# Notebook: a nanobody against a BolA-like protein from Legionellales

## The starting design and how it sits

The target was a BolA-like protein from Legionellales; the sequence used may be one domain of it. The binder was a nanobody, numbered sequentially along the chain shown.

Target sequence: MLKNEEIEQQFKAIDDVFYVKVDGDGYHYQITIVSDIFLNKPKVARQQWVYAQLKELITTGKLHAINMKTWTKEEWGGQHG

Starting binder sequence: QVQLQESGGGLVEAGGSLRLSCLGSGLTSSNNAMGWFRQAPGKEREFVASINWEKDIINYADSVKGRFTISRDNAKNTVYLQMSSLKPEDTAVYYCAGPGPGPGPVWGQGTQVTVSS

Co-folded model of the target and the binder:
């Protein structure tokens, strides 16, 4: 079972990631990433970047059910708590 | 739970300075980032500045670079926004934002900044 904190640490190590939060039950995961690396990128490109960071976990079968929120800082600030 | 409280707003003449404070409580080890946003009447809330103190990352909106400085006092769980060379277009309600229980941010109640010419 892959811990939420282990997934978070992979993104926290990336300099351009402002904030990461992972909520998961060990099988289904919700990953929230806030970064301006997403500026001017469509949702598909943002998701591809996230999958690239998780490639090893996905290809080894440790991680397979992911839902994601990929926001710039300004987009994150547009969310109502 | 994370709770945020802004203070330091007020009325100031153009060219003046203010320091805003955001006191955070209920922070956990995963709560390592905060930002300042502002909303002028009739406009959408916009990004002003952000700080991730675990990673030592600070960012500013282009409109405030060189005039505003974000900082943190770890001992007081407080994030500051030092504003100088204020302009009438900086007039807005300023909000601090931090990580919440869901994907989106938790917000303070806001503090009004009014810059007169």
């Amino acid at each position: 079972m892959l811990k939420n904190e282990e997934i978070e640490q992979q993104f926290k190590a990336i300099d351009d990631v402002f904030y990461v939060k992972v909520d998961g039950d060990g099988y289904h995961y919700q990953i929230t990433i806030v970064s301006d690396i997403f500026l001017n990128k469509p949702k598909v490109a943002r998701q591809q970047w996230v999958y690239a960071q998780l490639k090893e976990l996905i290809t080894t079968g440790k991680l397979h059910a992911i839902n994601m929120k990929t926001w710039t800082k300004e987009e994150w600030g547009g969310q109502h708590g | 739970q994370v709770q945020l409280q802004e203070s330091g707003g007020g009325l100031v003449e153009a060219g003046g300075s203010l320091r805003l404070s955001c006191l955070g409580s209920g922070l956990t080890s995963s709560n390592n980032a905060m930002g300042w946003f502002r909303q002028a009447p009739g406009k959408e809330r916009e990004f002003v500045a952000s700080i991730n103190w675990e990673k030592d990352i600070i960012n500013y909106a282009d409109s405030v670079k060189g005039r505003f400085t974000i900082s943190r006092d770890n001992a007081k769980n407080t994030v500051y926004l030092q504003m100088s060379s204020l302009k009438p277009e900086d007039t807005a309600v300023y909000y601090c934002a931090g990580p919440g229980p869901g994907p989106g941010p938790v917000w303070g109640q806001g503090t009004q900044v009014t810059v007169s010419s």

Everything below, structures and outcomes alike, was computed by a model judging the interface; nothing was measured.

In the starting model, three parts of the binder met the target. In CDR1 and CDR2, A33, S50 and N52 lay against the target's F18, and K55 reached the backbone of the target's K12, I14 and V17. I57 sat on the target's D15, and N59 on its K73. CDR3, an alternating run of glycines and prolines, placed P99 on the target's Y19, P103 on T32, K69 and W71, and P105 on W76 and Q79. Framework residues F37, F47 and W107 completed the contact around the target's K73, G77 and Q79. This design was the first reference.

## CDR2, CDR1 and the middle of CDR3

The first mutant carried N52D in CDR2 and P101H in CDR3. Adding N52D and P101H to the binder was predicted to make binding no different, and the reference stood. N52 had packed on the target's F18 and bonded to its backbone; D52 only brushed V17. H101, like P101, made slight contact near K21. New contacts from F37 and A97 to the target's W76 may have offset the lost hydrogen bond.

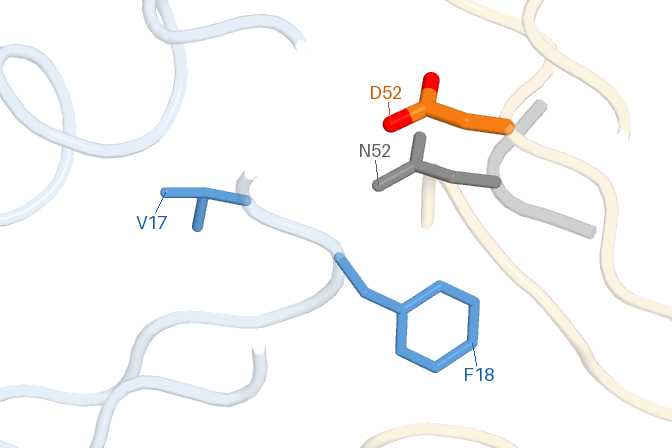
Close-up of N52D, with the old side chain gray, the new one orange, and the target's V17 and F18 blue. Only one of the repeated predictions is pictured each time, with dashes for its possible hydrogen bonds; only those that persist from model to model count as bonds in the text.

The next mutant paired S30Y in CDR1 with E54I in CDR2. The modelled interaction kept the strength of the reference, which was retained. S30 had only grazed the target's E8, K12 and Y19, and E54 only K12. Neither Y30 nor I54 held a steady contact, so little was probably at stake at either position in this pose.

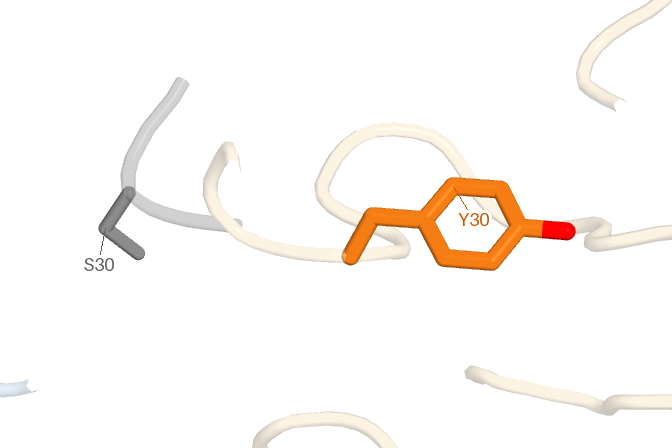
Close-up of S30Y, with the old binder laid onto the new pose and no target residue near enough to draw.

A33I in CDR1 was then combined with P103Q in CDR3. Benchmarked against the reference, this mutant ranked lower for predicted binding and was set aside. A33 had packed on the target's F18, while P103 had covered T32, K69 and W71. The model could not place the mutant reliably, so its new contacts are unknown. Both replacements are larger, and either may have disturbed the fit.

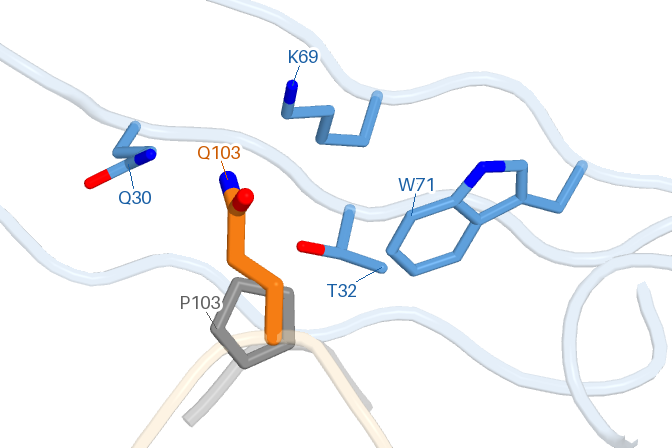
Close-up of P103Q with the target's Q30, T32, K69 and W71.

## The glycine–proline loop of CDR3

P99W was tried alone, at the proline resting on the target's Y19. Predicted recognition of the target was poorer, and the reference did not change. No dependable placement emerged for W99. Tryptophan is aromatic and could in principle suit Y19, but its bulk was probably too much for this spot.

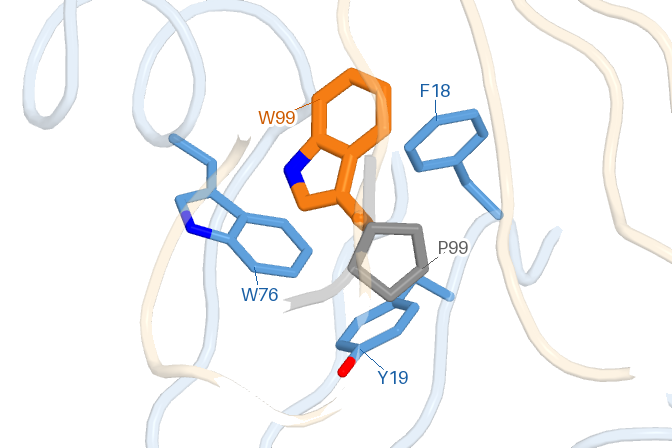
Close-up of P99W with the target's F18, Y19 and W76.

Another mutant joined A97M to P101N, both in CDR3. It probably binds less strongly, by the model's estimate, and was not carried forward. A97 had lightly touched the target's W76, and P101 its K21. The modelled pose was too uncertain to show what replaced those touches; the longer methionine may have crowded the loop, but the pair cannot be separated.

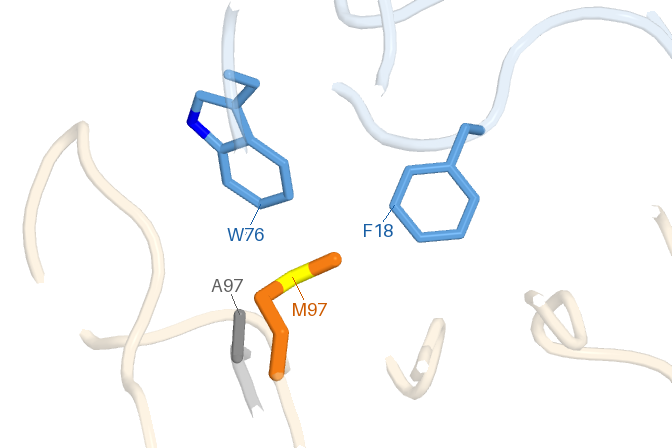
Close-up of A97M with the target's F18 and W76.

P99T returned to the proline facing Y19, again as a single substitution. Modelling suggested that the binder retained its affinity for the target, and the reference was kept. T99 still packed on the target's Y19. F37 and A97 gained contact with W76, while N52 lost its bond to the F18 backbone. Threonine, much smaller than tryptophan, probably fits the space proline had used.

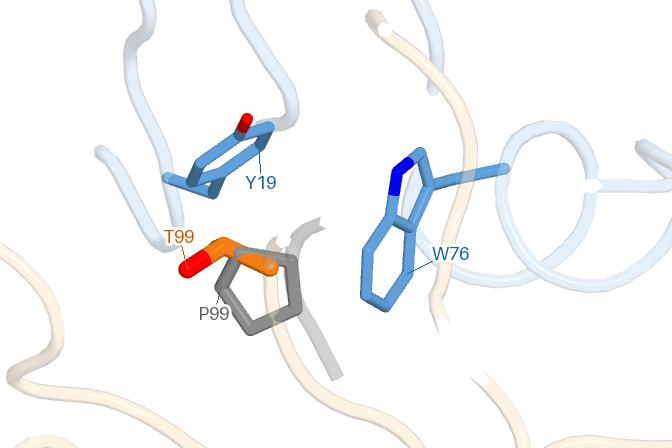
Close-up of P99T with the target's Y19 and W76.

Two CDR3 glycines were changed together in G98N and G100A. Adding both was predicted to make binding weaker, so neither was kept. G98 had grazed the target's W76 and G100 its K21, and the mutant had no trustworthy pose. Glycine allows backbone shapes that other residues resist, so lost flexibility is a plausible cause.

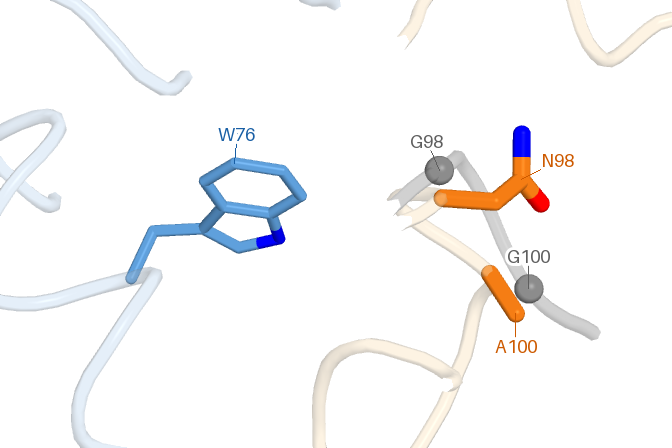
Close-up of G100A and G98N with the target's W76.

A97W and P105L came next, both in CDR3. The modelled interaction lost a great deal of strength against the reference, which stayed in place. A97 had barely met the target's W76, whereas P105 had packed on W76 and Q79. The new arrangement could not be resolved. A large tryptophan replacing a small alanine may have forced the loop away, though P105L could share the blame.

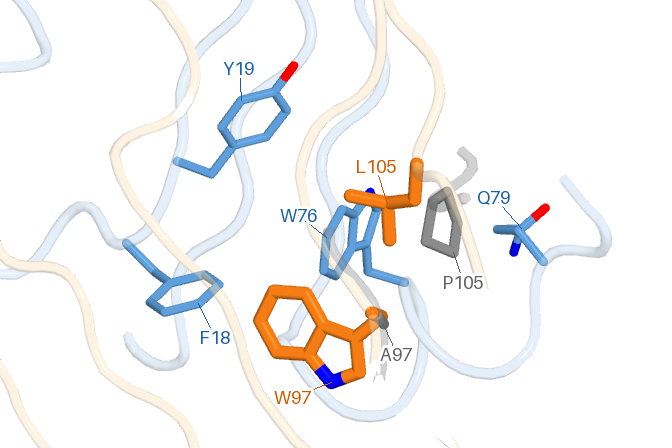
Close-up of P105L and A97W, laid onto the earlier design's pose, with the target's F18, Y19, W76 and Q79.

## CDR2 beside K73 and D15

S50E placed an acid in CDR2, where S50 had packed on the target's F18 and hydrogen-bonded to K73. Benchmarked against the reference, the mutant ranked lower for predicted binding and was dropped. An acid near a lysine looks attractive on charge alone, but E50 had no reliable pose. The larger, charged side chain may simply not suit the space against F18.

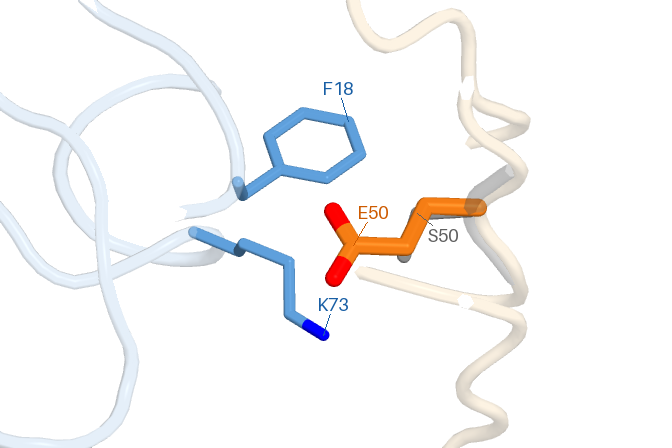
Close-up of S50E, laid onto the earlier design's pose, with the target's F18 and K73.

N59E put an acid at a different CDR2 position, where N59 had packed on the target's K73 and hydrogen-bonded to it. Predicted recognition of the target was better, and N59E entered the reference. E59 formed a salt bridge with K73, although it also lay near the like-charged D36 of the target. Opposite charge at K73 probably outweighed that repulsion and the loss of P103's packing on K69.

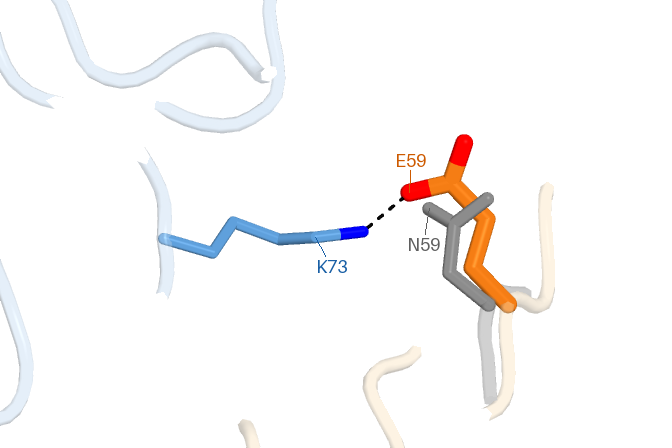
Close-up of N59E with the target's K73.

I57K and I58T were then added side by side in CDR2. This mutant probably binds more strongly, according to the model, and both substitutions joined the reference. I57 had packed on the target's D15; K57 made salt bridges with D15 and D16. Neither I58 nor T58 held a steady contact. The new charge pairing is the likelier source of the gain, but I58T was not tested apart.

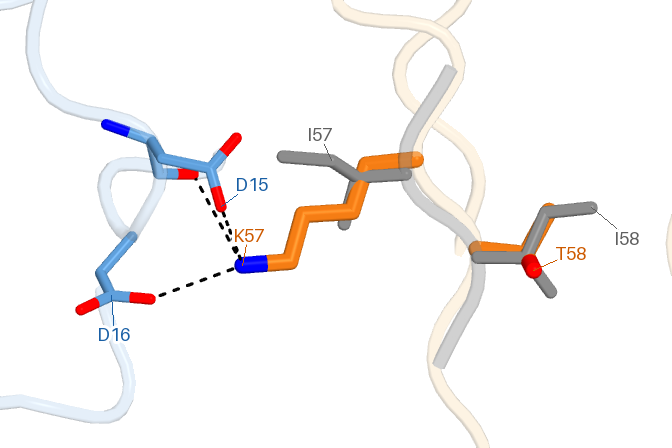
Close-up of I57K and I58T with the target's D15 and D16.

## CDR3 along W71, W76 and Q79

P103N was made alone in CDR3. Modelling suggested that the binder lost affinity for the target, and P103 was retained. N103 gained a hydrogen bond to the target's T32 and kept the backbone bond to W76, but it no longer packed on K69. The polar side chain probably suited this partly aromatic surface less well than proline.

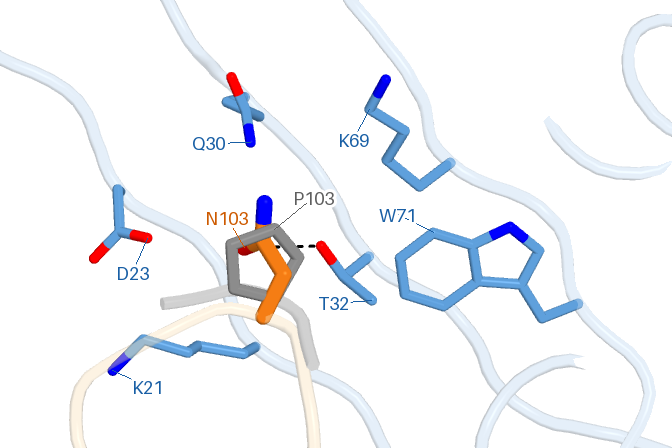
Close-up of P103N with the target's K21, D23, Q30, T32, K69 and W71.

The following mutant combined E59P in CDR2 with G104V in CDR3. Adding the pair was predicted to make binding much weaker, and the reference was left alone. P59 lost the salt bridge to the target's K73 and merely touched it, while V104 gained packing on Q79. F37 and S50 also lost contact with K73. The missing charge pair offers one likely reason, though G104V may have contributed.

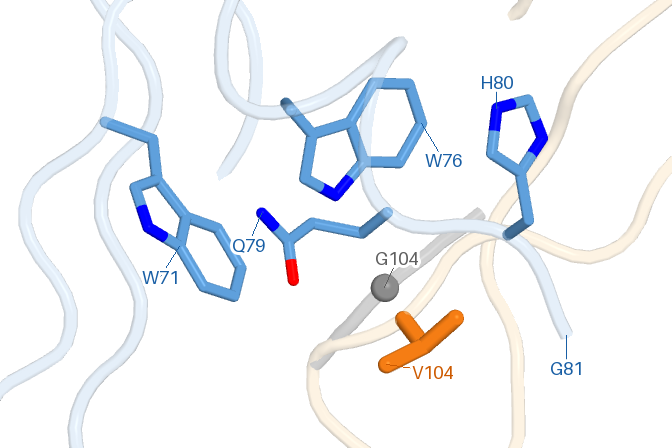
Close-up of G104V with the target's W71, W76, Q79, H80 and G81.

G100A and G104K tested two CDR3 glycines together. The modelled interaction lost strength against the reference, and neither substitution was adopted. A100 kept a faint touch on the target's Y19 but not on K21. K104 packed on Q79 and H80 and bonded to the H80 backbone. Those added contacts do not explain the decline; a stiffer loop is a possible hidden cost.

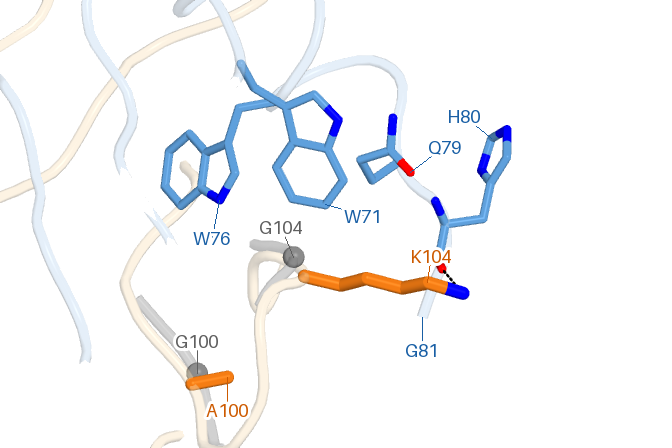
Close-up of G104K and G100A with the target's W71, W76, Q79, H80 and G81.

A97L was paired with P101Y, also in CDR3. Benchmarked against the reference, the mutant ranked lower for predicted binding and went no further. L97 still packed on the target's W76, as A97 had, and Y101 still only brushed K21 and D23. F37, however, lost its packing on K73 and W76 and moved onto E74. The bulkier leucine may have displaced it.

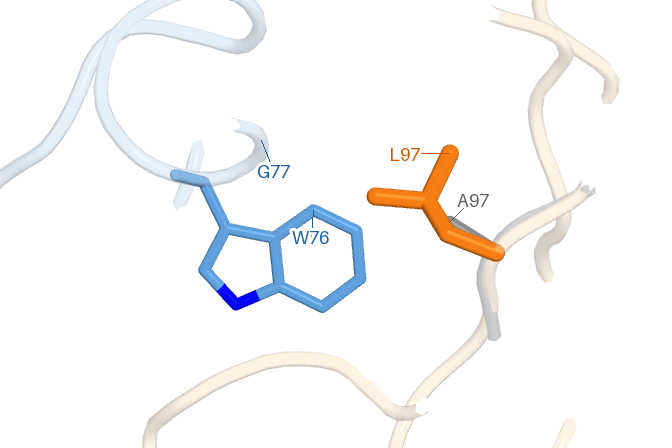
Close-up of A97L with the target's W76 and G77.

## CDR1, CDR2 and the F18 patch

A33P in CDR1 and S50A in CDR2 changed two neighbors of the target's F18. Predicted recognition of the target was better, and both substitutions were carried forward. P33 packed on F18 and Y19, where A33 had reached only F18. A50 kept its contact with F18 but gave up K73, and F47 gained F18. A more nonpolar surface probably suited the phenylalanine, though the two contributions remain unseparated.

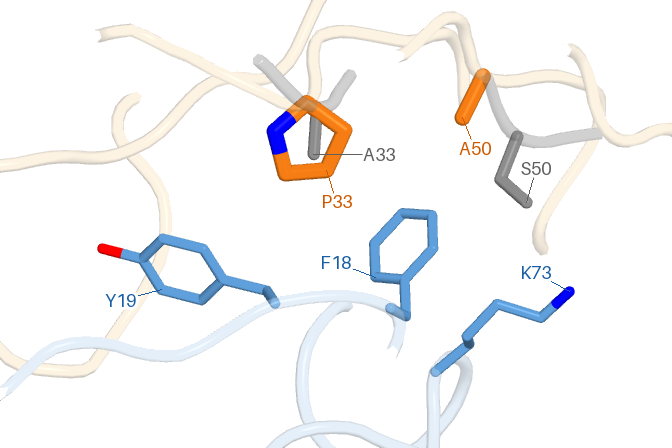
Close-up of A33P and S50A with the target's F18, Y19 and K73.

W53L in CDR2 was joined by G102S in CDR3. This mutant probably binds more strongly, in the model's view, and became the reference. Neither W53 nor L53 held a steady contact. G102 had touched the target's K21; S102 lightly touched K21 and G81. Such small changes do not account for the improvement, nor do they show which substitution mattered.

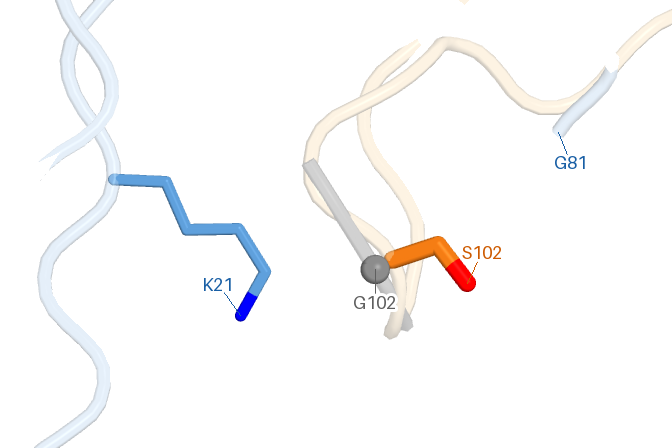
Close-up of G102S with the target's K21 and G81.

N32D changed a single CDR1 residue that had only grazed the target's Y19. Modelling suggested that the binder lost much of its affinity for the target, and N32 was kept. D32 made no steady contact, and F47 and E59 both lost their packing on F18. The added negative charge may have upset this region, but the contacts alone hardly explain so large a drop.

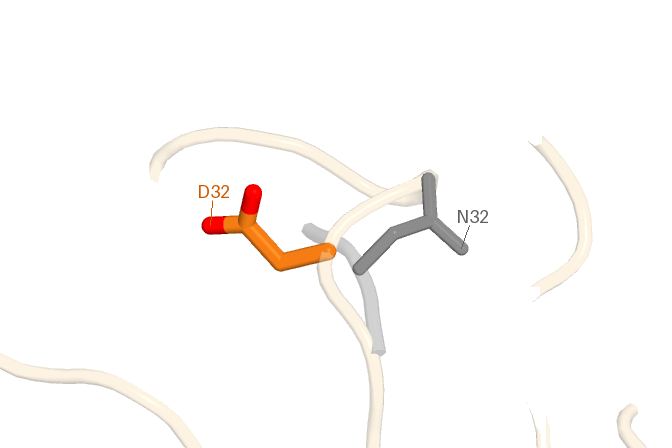
Close-up of N32D, with no target residue near enough to draw.

E59M in CDR2 was combined with G104N in CDR3. Adding both was predicted to make binding weaker, so the reference was unchanged. M59 still packed on the target's F18 but could not form E59's salt bridge with K73. N104 gained packing on Q79. Loss of the charge pair is a likely factor, with G104N a possible second one.

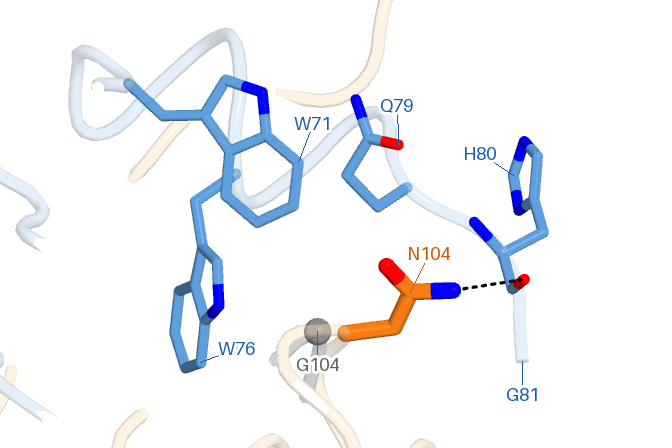
Close-up of G104N with the target's W71, W76, Q79, H80 and G81.

The overall best was therefore the mutant that had added W53L and G102S to N59E, I57K, I58T, A33P and S50A. Its predicted binding was far better than that of the starting design.

Final binder sequence: QVQLQESGGGLVEAGGSLRLSCLGSGLTSSNNPMGWFRQAPGKEREFVAAINLEKDKTEYADSVKGRFTISRDNAKNTVYLQMSSLKPEDTAVYYCAGPGPSPGPVWGQGTQVTVSS

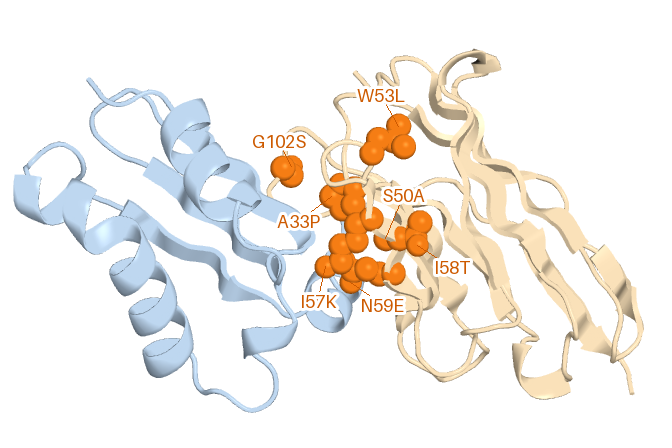
The whole final complex, with the target pale blue, the binder pale orange, and side chains that differ from the start shown as orange spheres.

## What this target wants from a binder

The predictions favor matching charge at the edges of the interface. An acid at binder position 59 suits the target's K73: gaining it alone helped, and both mutants that removed it fared worse, albeit with a second substitution each time. A base at position 57 appears to suit D15, with the doubt that I58T came along. In the final model, K55 also holds the backbone of K12, I14 and V17, and E54 pairs with K12, though neither role was isolated.

Around the target's F18, they favor small, nonpolar side chains at positions 33 and 50. Proline and alanine succeeded there together, while glutamate at 50 failed alone. N32 is best left uncharged.

In CDR3, the predictions favor proline at 103, over T32, K69 and W71. Position 99, against Y19, tolerated threonine but not tryptophan. P105 covers W76 and Q79 and seems worth keeping, though its one replacement was paired with A97W.

Larger residues at 97, and any side chain at 104, are best avoided: every such mutant fell, though always with a partner substitution. Extra contacts at 104 never brought a predicted gain. Nor is an acid good near every lysine, since it helped at 59 but not at 50.